# Fitting a minibinder to a DUF2185 protein

A methionine on a short helix sits amid the surface we are trying to cover, with aromatic rings nearby and acidic loops beyond them. It belongs to our target, a DUF2185 domain-containing protein from Bacillota.

Target sequence: MFKRNTRKKLNYTRDGFIKLDVRHLIDWDEPTGDGCIVSDMITKEGWKVGYMFRDEPNPDYPDSGWRFLKGDESNEYMSHASNHHVFKLNTVCNYDQDIIPYLTAPVGTHLIRTENDLFIVDDEQSGIVMSLQDR

Starting design, a 73-residue minibinder: MLSEKEKEAIDAIEEKALNAIAKSIFEEHEKRYGPSKGRITPANRKAISKALRLIRDFVYEKAERHGTPFVSQ

Folding the sequences together gives this model.
């Protein structure tokens, strides 16, 4: 389920992020903005998104509501603010193009990556179904 | 107007406080529902959302304090 780019062949920014030749992959014109929170497991360690969800945007910031995680971060890892950074949605799409078809999902949507690299809904009812389907 | 060193000192103080609060959020969740098994589950989604909202606000406020883009790529 967890997938990673080969780290030894990657270049890094001064701040330790995997350096990208960022291309325009999406148009994002929602009024809340295009910012999103991303786990450093993706942008520094090269893991693909394994869990993503759309939370309520904070109207004080350019916030899309999207949050992108590897999906198995420990509580210790999650509790350190410095293990997370804000990116533009288009930049995250350059890290992992598999997320693109899902970005228009409504606030409250939670999605988990499957073995087929498709994301499925992760809610209480869907969680029961996904548990059966994941086996 | 704060110097860059003073801004960095504020960043450090606020980050330490935020990390303690985030740790408390997860500890309270584990006390109520048991330890996490290293995967994000429906049971821990609220705790994760709470922690990430604090982290979001800190990162945006830090960027504004320094007059910098949120992340440069």
């Amino acid at each position: 389920m967890f997938k990673r780019n080969t780290r030894k062949k990657l270049n890094y920014t001064r701040d330790g992020f995997i350096k990208l030749d960022v291309r325009h992959l999406i148009d994002w014109d929602e009024p809340t903005g295009d910012g999103c929170i991303v786990s450093d497991m993706i942008t520094k360690e090269g893991w693909k998104v394994g869990y993503m969800f759309r939370d309520e945007p904070n109207p004080d910031y350019p916030d899309s509501g999207w949050r992108f995680l590897k999906g198995d971060e420990s509580n210790e890892y999650m509790s350190h603010a410095s293990n997370h950074h804000v990116f533009k949605l288009n930049t995250v799409c350059n890290y992992d193009q598999d997320i693109i078809p899902y970005l228009t999902a409504p606030v409250g949507t939670h999605l988990i990556r499957t073995e087929n690299d498709l994301f499925i809904v992760d809610d209480e009812q869907s969680g029961i179904v996904m548990s059966l389907q994941d086996r | 107007m704060l110097s860059e060193k003073e801004k960095e000192a504020i960043d450090a103080i606020e980050e330490k406080a935020l990390n303690a609060i985030a740790k408390s959020i997860f500890e309270e969740h584990e006390k109520r529902y048991g330890p996490s098994k290293g995967r994000i589950t429906p049971a821990n989604r609220k705790a994760i959302s709470k922690a990430l909202r604090l982290i979001r606000d800190f990162v945006y406020e830090k960027a504004e304090r320094h007059g910098t883009p949120f992340v440069s790529q």

All structures and binding outcomes here are computed, with nothing measured in the lab. Each round applies script-chosen changes to the parent, the best design so far, and they carry forward only if the variant ranks above it. Every change is in the binder.

## Round 1

Q: With serine 36 to leucine, arginine 39 to asparagine and tyrosine 60 to isoleucine, is the predicted binding stronger or weaker than the parent's?

A: Weaker. On the binder's second helix, Tyr60 lies against target Tyr61, Pro62 and Val86 and hydrogen bonds to the Pro62 backbone. Isoleucine keeps only Tyr61, suggesting that a ring spans this patch better. In the binder's connecting loop, Leu36 gains target Asn75, while position 39 stays peripheral.

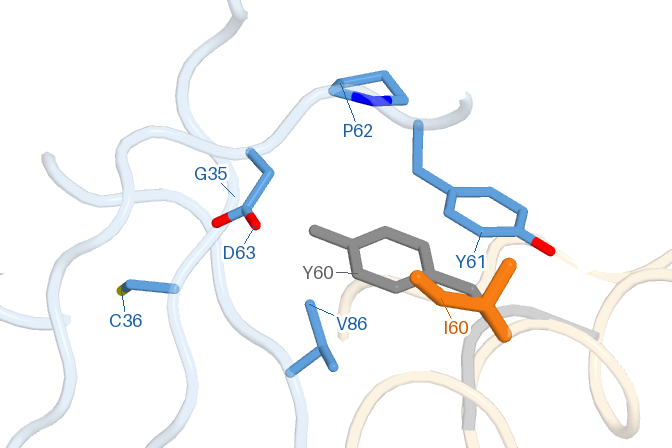
Tyrosine 60 to isoleucine, with the old side chain gray, the new one orange, and target residues including Tyr61, Pro62 and Val86 blue. These views use one predicted model apiece and draw its polar contacts as dashes; the discussion ignores those that don't recur across predictions.

## Round 2

Q: Is predicted binding impaired by leucine 52 to lysine, phenylalanine 58 to tyrosine and glutamine 73 to glutamate?

A: Yes, severely. Leu52, on the second helix, nestles among target Phe53, Arg67, Leu69, Met78 and His84. Lysine finds hydrogen bonds there, but a charge in such greasy surroundings is probably costly. Tyr58 keeps target Ala81, and Glu73, at the binder's tip, trades target Tyr95 for Val22 and Thr91.

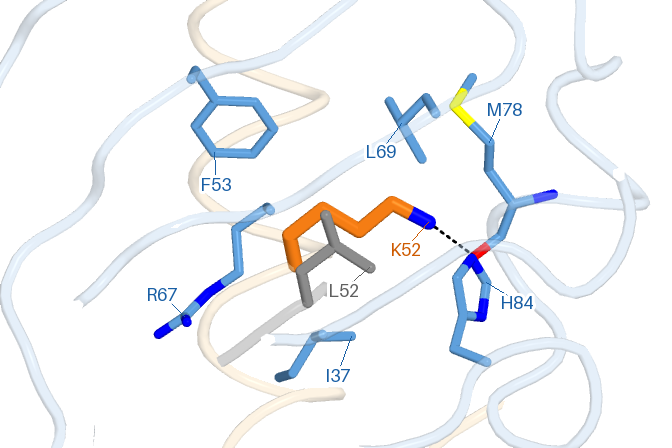
Leucine 52 to lysine among target Phe53, Arg67, Leu69, Met78 and His84.

## Round 3

Q: Can you tell me whether alanine 22 to serine, arginine 53 to leucine and valine 71 to threonine give a variant expected to bind less or more avidly?

A: Less avidly. Leucine cannot replace the salt bridge from binder Arg53 to target Asp55. Ser22 still meets target Ser79, while Thr71, in the binder's tail, exchanges some packing for hydrogen bonds to the target's Val86 backbone. Any of these could contribute.

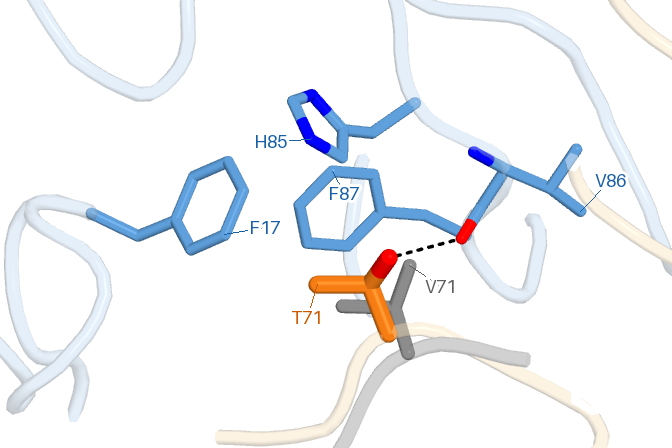
Valine 71 to threonine beside target Phe17, His85, Val86 and Phe87.

## Round 4

Q: Given lysine 23 to methionine, arginine 53 to tryptophan and glutamine 73 to aspartate, does modelled binding retain, exceed or fall short of the parent's level?

A: It falls short. Met23, on the first helix, settles against target Asn75 and Ser79, and Trp53 against target Glu56 and Arg135. However, the bridge to target Asp55 disappears, and the shorter Asp73 loses the hydrogen bond to target Tyr95. The new packing apparently fails to compensate.

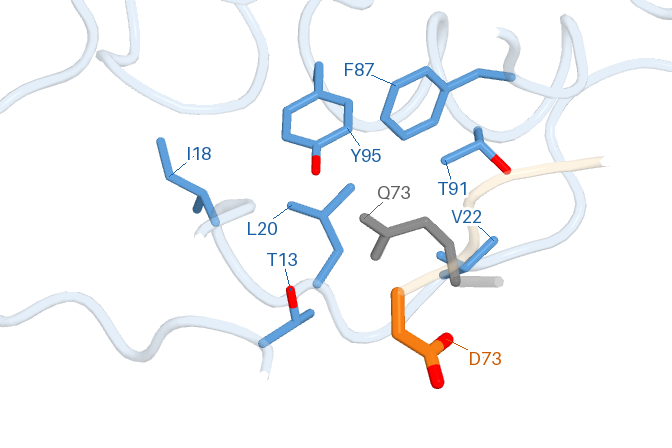
Glutamine 73 to aspartate near target Val22, Thr91 and Tyr95.

## Round 5

Q: Do arginine 53 to tyrosine, glutamate 61 to methionine and glutamine 73 to arginine make a stronger or weaker predicted binder?

A: Weaker. Met61 gains packing against target Tyr61, but Tyr53 only grazes target Asp55. Arg73 brushes the region around target Tyr95 without recreating glutamine's hydrogen bond. Specific polar pairings give way to looser contacts, a plausible cause.

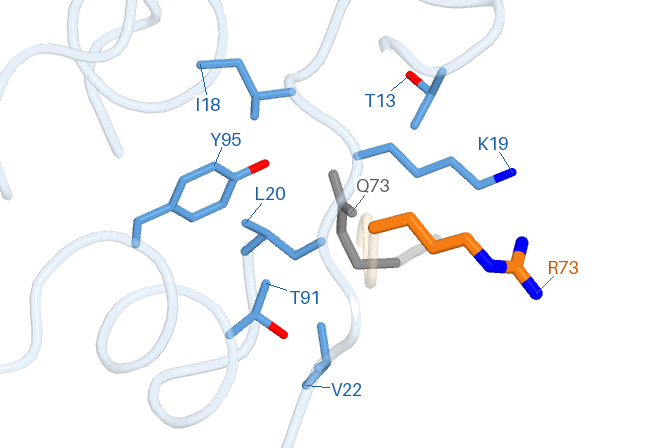
Glutamine 73 to arginine near target Ile18, Lys19, Leu20 and Tyr95.

## Round 6

Q: Do leucine 18 to arginine and arginine 45 to tyrosine impair binding in the model?

A: They do. Near the start of the second helix, Arg45 reaches target His110 and Asp123 and hydrogen bonds to the Asp122 backbone. Tyrosine leaves that acidic corner for target Phe53, perhaps sacrificing useful electrostatic attraction. On the first helix, Arg18 gives up leucine's contact with target Ala81.

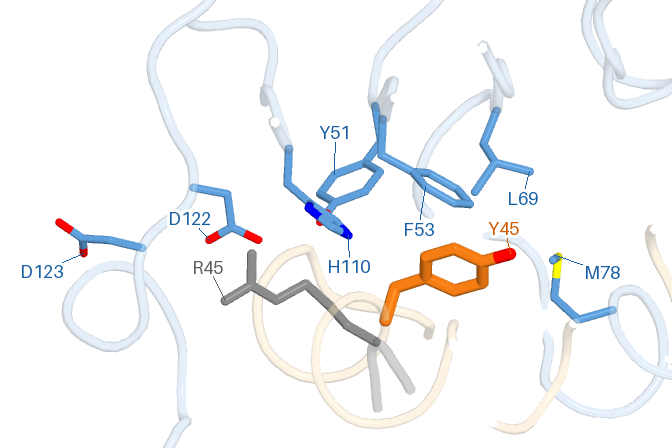
Arginine 45 to tyrosine with target Phe53, His110, Asp122 and Asp123.

## Round 7

Q: Would you expect less or more avid binding after leucine 18 to lysine and isoleucine 55 to leucine?

A: Less avid, by prediction. Like arginine, lysine at 18 loses target Ala81, whose methyl group offers a charge nothing to pair with. On the second helix, Leu55 keeps Ala81 but swaps target His84 for Ser79. A new salt bridge between binder Lys23 and target Glu76 does not rescue the variant.

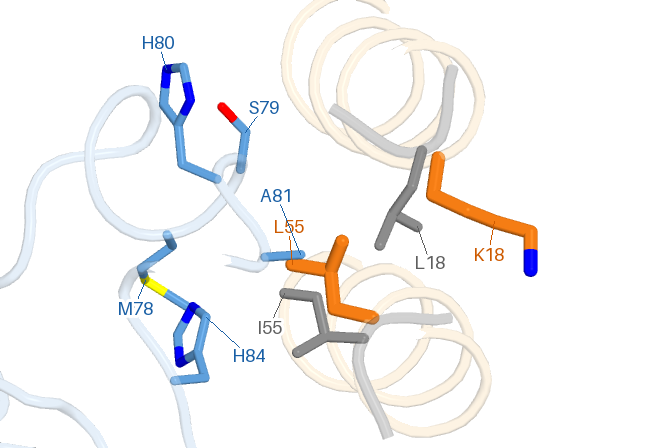
Isoleucine 55 to leucine and leucine 18 to lysine around target Ser79, Ala81 and His84.

## Round 8

Q: With glutamate 30 to arginine and arginine 39 to glycine, is the parent's predicted binding retained, exceeded or missed?

A: Missed; the variant ranks lower. Reversing the charge at 30 removes the first helix's hydrogen bond to target Asn75. Gly39 makes a backbone hydrogen bond with target Glu73, and binder Asn44 picks up Asn75. Glycine may loosen the loop, though the contacts don't settle the cause.

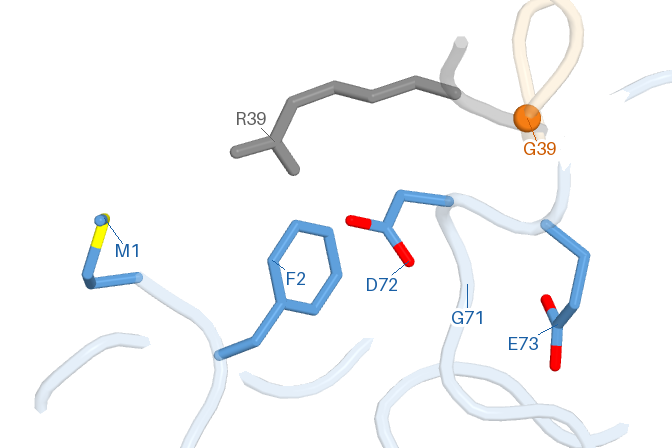
Arginine 39 to glycine beside target Gly71, Asp72 and Glu73.

## Round 9

Q: Is modelled binding stronger or weaker with glycine 38 to threonine, isoleucine 40 to tryptophan and phenylalanine 58 to leucine?

A: Much weaker. From the connecting loop, Ile40 rests on target Tyr51, Leu69 and Gly71, forming a backbone hydrogen bond with the last. Tryptophan reaches target Ile112 but loses Leu69 and that bond, so its bulk may displace the loop. Thr38 has no lasting contact, and Leu58 retreats from target Ala81.

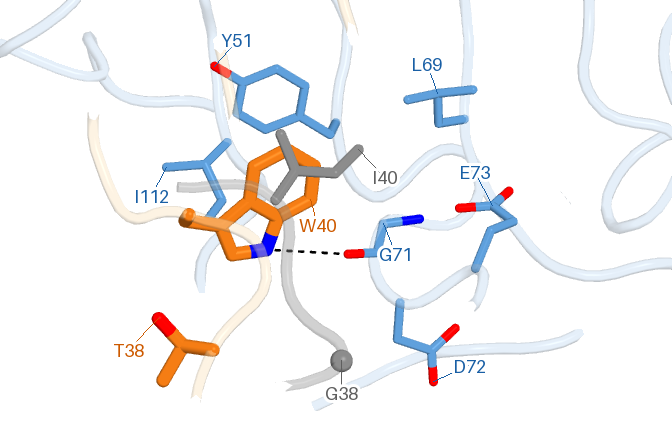
Isoleucine 40 to tryptophan and glycine 38 to threonine near target Tyr51, Leu69, Gly71 and Ile112.

## Round 10

Q: Does predicted binding suffer from glutamate 15 to proline, leucine 52 to phenylalanine and aspartate 57 to tyrosine?

A: Yes, greatly. Pro15 removes glutamate's hydrogen bonds to target Ser82 and may distort the first helix. Phe52 gains target Ile37 but loses Met78. Tyr57 abandons aspartate's hydrogen bond to target Asn58 and its contact with Tyr61. Each is a plausible liability.

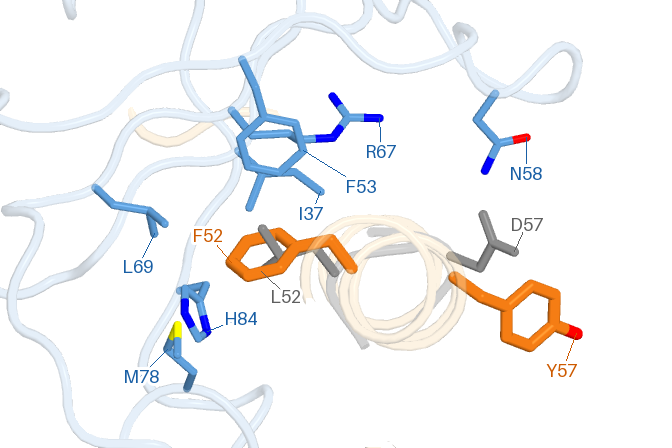
Leucine 52 to phenylalanine and aspartate 57 to tyrosine with target Ile37, Phe53, Asn58 and Met78.

## Round 11

Q: Can you say whether arginine 39 to asparagine, arginine 53 to threonine and aspartate 57 to isoleucine make predicted binding less or more avid?

A: Far less avid. Asn39 skims target Gly71 and Asp72, much as arginine does. Thr53 and Ile57, a helical turn apart, lose their links to target Asp55 and Asn58. Releasing both may leave this polar target loop poorly held.

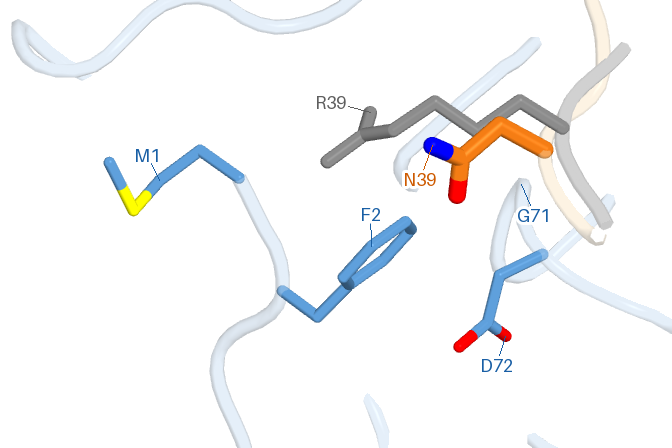
Arginine 39 to asparagine beside target Gly71 and Asp72.

## Round 12

Q: Does a variant with arginine 45 to lysine, arginine 56 to alanine and phenylalanine 70 to tyrosine match, exceed or fall short of the parent's computed binding?

A: It exceeds it, and becomes the parent. Lys45 keeps target His110 and the Asp122 backbone bond. Arg56 forms a salt bridge with target Asp63 but sits close to the similarly charged Arg67; alanine removes both interactions and tucks against target Ile37 and Arg67.

In the tail, Tyr70 keeps target Pro62 and Val86, adds Gly35, Phe87 and Lys88, and hydrogen bonds to Asp34, as its new hydroxyl allows. Binder Tyr60 gains a bond to the target's Gly35 backbone, while binder Leu52 loses some packing. Less repulsion and a better seated tail could both help, but no change is isolated.

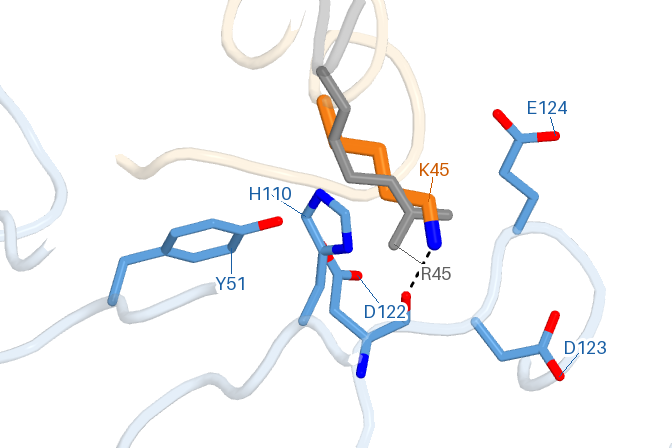
Arginine 45 to lysine near target His110, Asp122 and Asp123.

## Round 13

Q: Is the variant with alanine 63 to glycine and tyrosine 70 to histidine predicted to be stronger or weaker?

A: Far weaker. His70 loses tyrosine's whole patch, including target Asp34, Pro62 and Val86, and merely brushes Thr13. Gly63 loses a faint touch on target Val86 and may destabilize the second helix. The distant backbone bond from binder Ile40 to target Gly71 also goes, suggesting a wider shift.

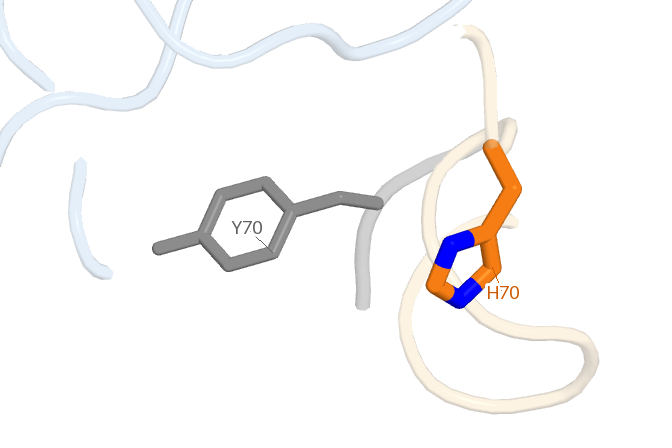
Tyrosine 70 to histidine, with the old binder laid onto the new pose and no target residue near enough to draw.

## Round 14

Q: Is modelled binding impaired by arginine 39 to phenylalanine, leucine 52 to tyrosine and isoleucine 55 to alanine?

A: Yes, heavily. Phe39 moves from target Met1 to the region around Leu69 and Met78. Tyr52 adds target Arg67, Leu69 and His84, while Ala55 loses His84. The hydrogen bonds to target Asn75 and Gly71 vanish, so the rings may crowd the interface despite touching more of it.

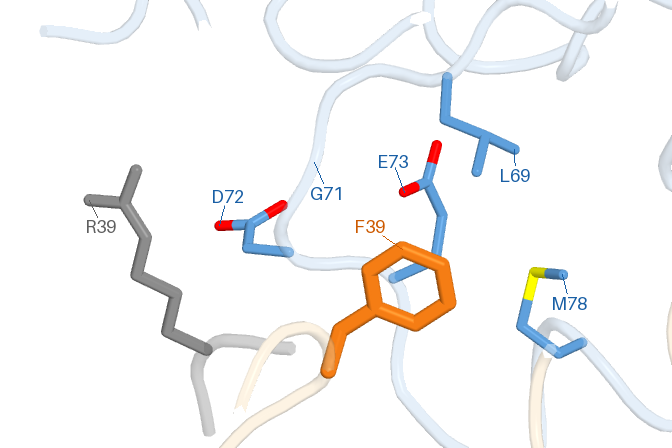
Arginine 39 to phenylalanine near target Leu69, Gly71, Asp72 and Met78, with the old binder laid onto the new pose.

## Round 15

Q: May I ask whether glutamate 6 to glutamine and isoleucine 48 to valine should give less or more avid binding?

A: More avid, in the model, and both carry forward. Position 6 makes no lasting target contact before or after. On the second helix, the smaller Val48 rests on target Met78 just as isoleucine does, and binder Arg39 gains target Asp72. These small differences don't explain the improvement.

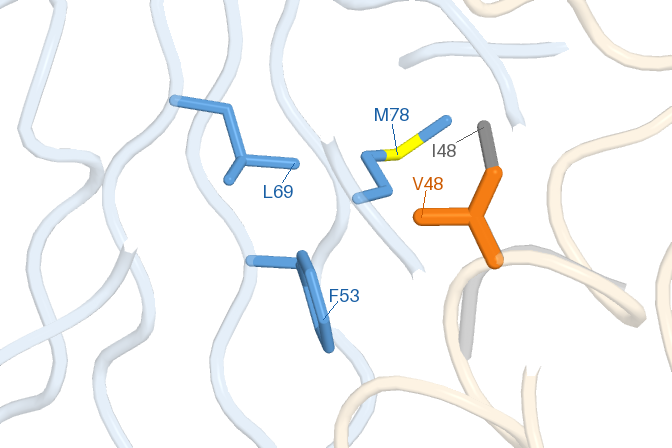
Isoleucine 48 to valine with target Phe53, Leu69 and Met78.

## Round 16

Q: After leucine 52 to glycine and proline 69 to histidine, does predicted binding hold, exceed or fall short of the parent's?

A: It falls short. Gly52 has no side chain to cover target Phe53 and Met78, and binder Val48 shifts from Met78 to Phe53. In the tail, His69 gains target Pro62, which apparently cannot make up for the emptied hydrophobic patch.

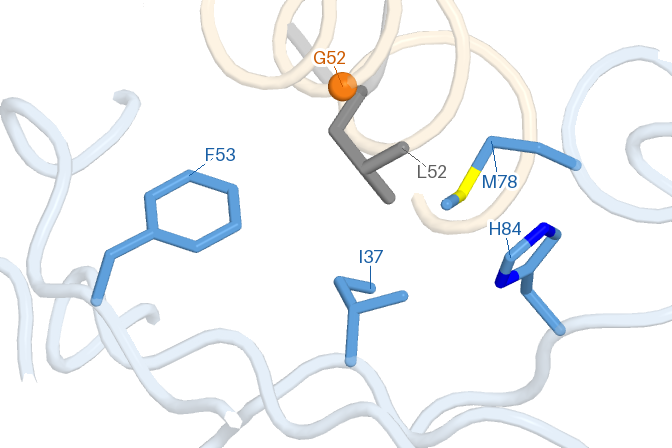
Leucine 52 to glycine near target Phe53, Met78 and His84.

## Round 17

Q: Do arginine 53 to lysine and glutamate 61 to leucine strengthen or weaken predicted binding?

A: Neither; it is about on par, and the parent stays. Lys53 loses the salt bridge but lingers near target Asp55 and Glu56. Leu61, like glutamate, only grazes target Tyr61. The bridge itself thus looks dispensable here, perhaps because a positive charge remains by the acidic loop.

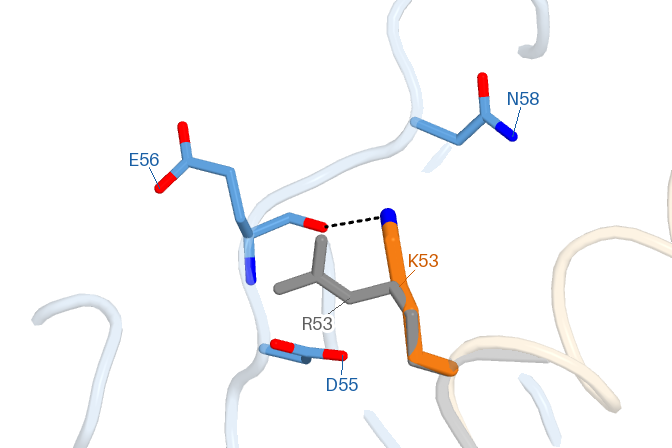
Arginine 53 to lysine beside target Asp55, Glu56 and Asn58.

## Round 18

Q: Do lysine 45 to glutamine and aspartate 57 to tyrosine harm computed binding?

A: Yes, it is impaired. Gln45 keeps lysine's contacts and adds a hydrogen bond to the side chain of target Asp122, but carries no charge. Tyr57 leans on target Asn58 without aspartate's hydrogen bond. Either loss could be responsible.

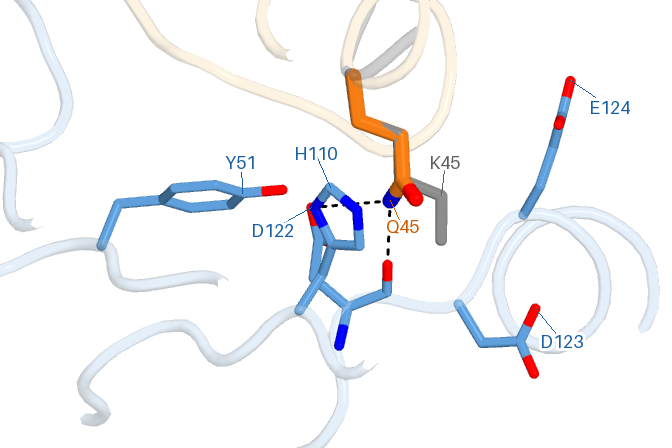
Lysine 45 to glutamine near target His110, Asp122 and Asp123.

## Round 19

Q: Would lysine 16 to glutamate, phenylalanine 26 to leucine and tyrosine 60 to phenylalanine give less or more avid predicted binding?

A: About equally avid, so the parent stays. Position 16 remains off the interface, and Leu26 keeps target Asn75, Met78 and Ser79. Phe60 loses hydrogen bonds to target Gly35, Cys36 and Asp63 but still covers Ile37, Tyr61 and Val86. Taken with round 1, this suggests the ring matters more than its hydroxyl.

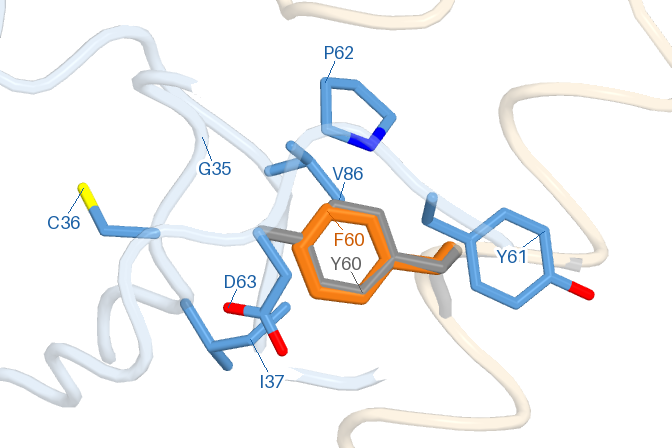
Tyrosine 60 to phenylalanine among target Gly35, Cys36, Ile37, Tyr61, Asp63 and Val86.

## What this target wants

The best design comes from round 15, with a confidently modelled interface and far better predicted binding than the start. It carries glutamate 6 to glutamine, arginine 45 to lysine, isoleucine 48 to valine, arginine 56 to alanine and phenylalanine 70 to tyrosine.

Final sequence: MLSEKQKEAIDAIEEKALNAIAKSIFEEHEKRYGPSKGRITPANKKAVSKALRLIADFVYEKAERHGTPYVSQ

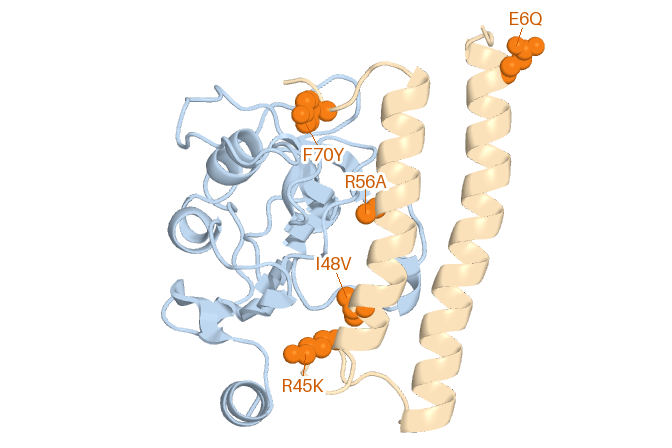
The whole final complex, with the target pale blue, the binder pale orange and side chains that differ from the start as orange spheres.

Since changes always come in groups, lessons about single positions are inferences. The predictions favor modest aliphatic side chains at the binder's center: Val48 and Leu52 over target Met78, Ile55 against Ala81 and His84, and Ile40 on Tyr51 and Leu69. Binder position 26 accepts phenylalanine or leucine, and little Ala56 suits the spot beside target Arg67.

Around target Val86, they favor an aromatic ring at binder position 60 and tyrosine at 70. At the edges, they favor positive charges at binder 45 and 53, facing the target's acidic loops, and hydrogen bonds from binder Glu15, Glu30, Asp57 and Gln73 to target Ser82, Asn75, Asn58 and Tyr95, respectively.

The predictions argue against a ring, a charge or glycine at binder 52, tryptophan at 40, positive charges at 18, bulky replacements for Asp57, histidine at 70, and proline or glycine within the helices.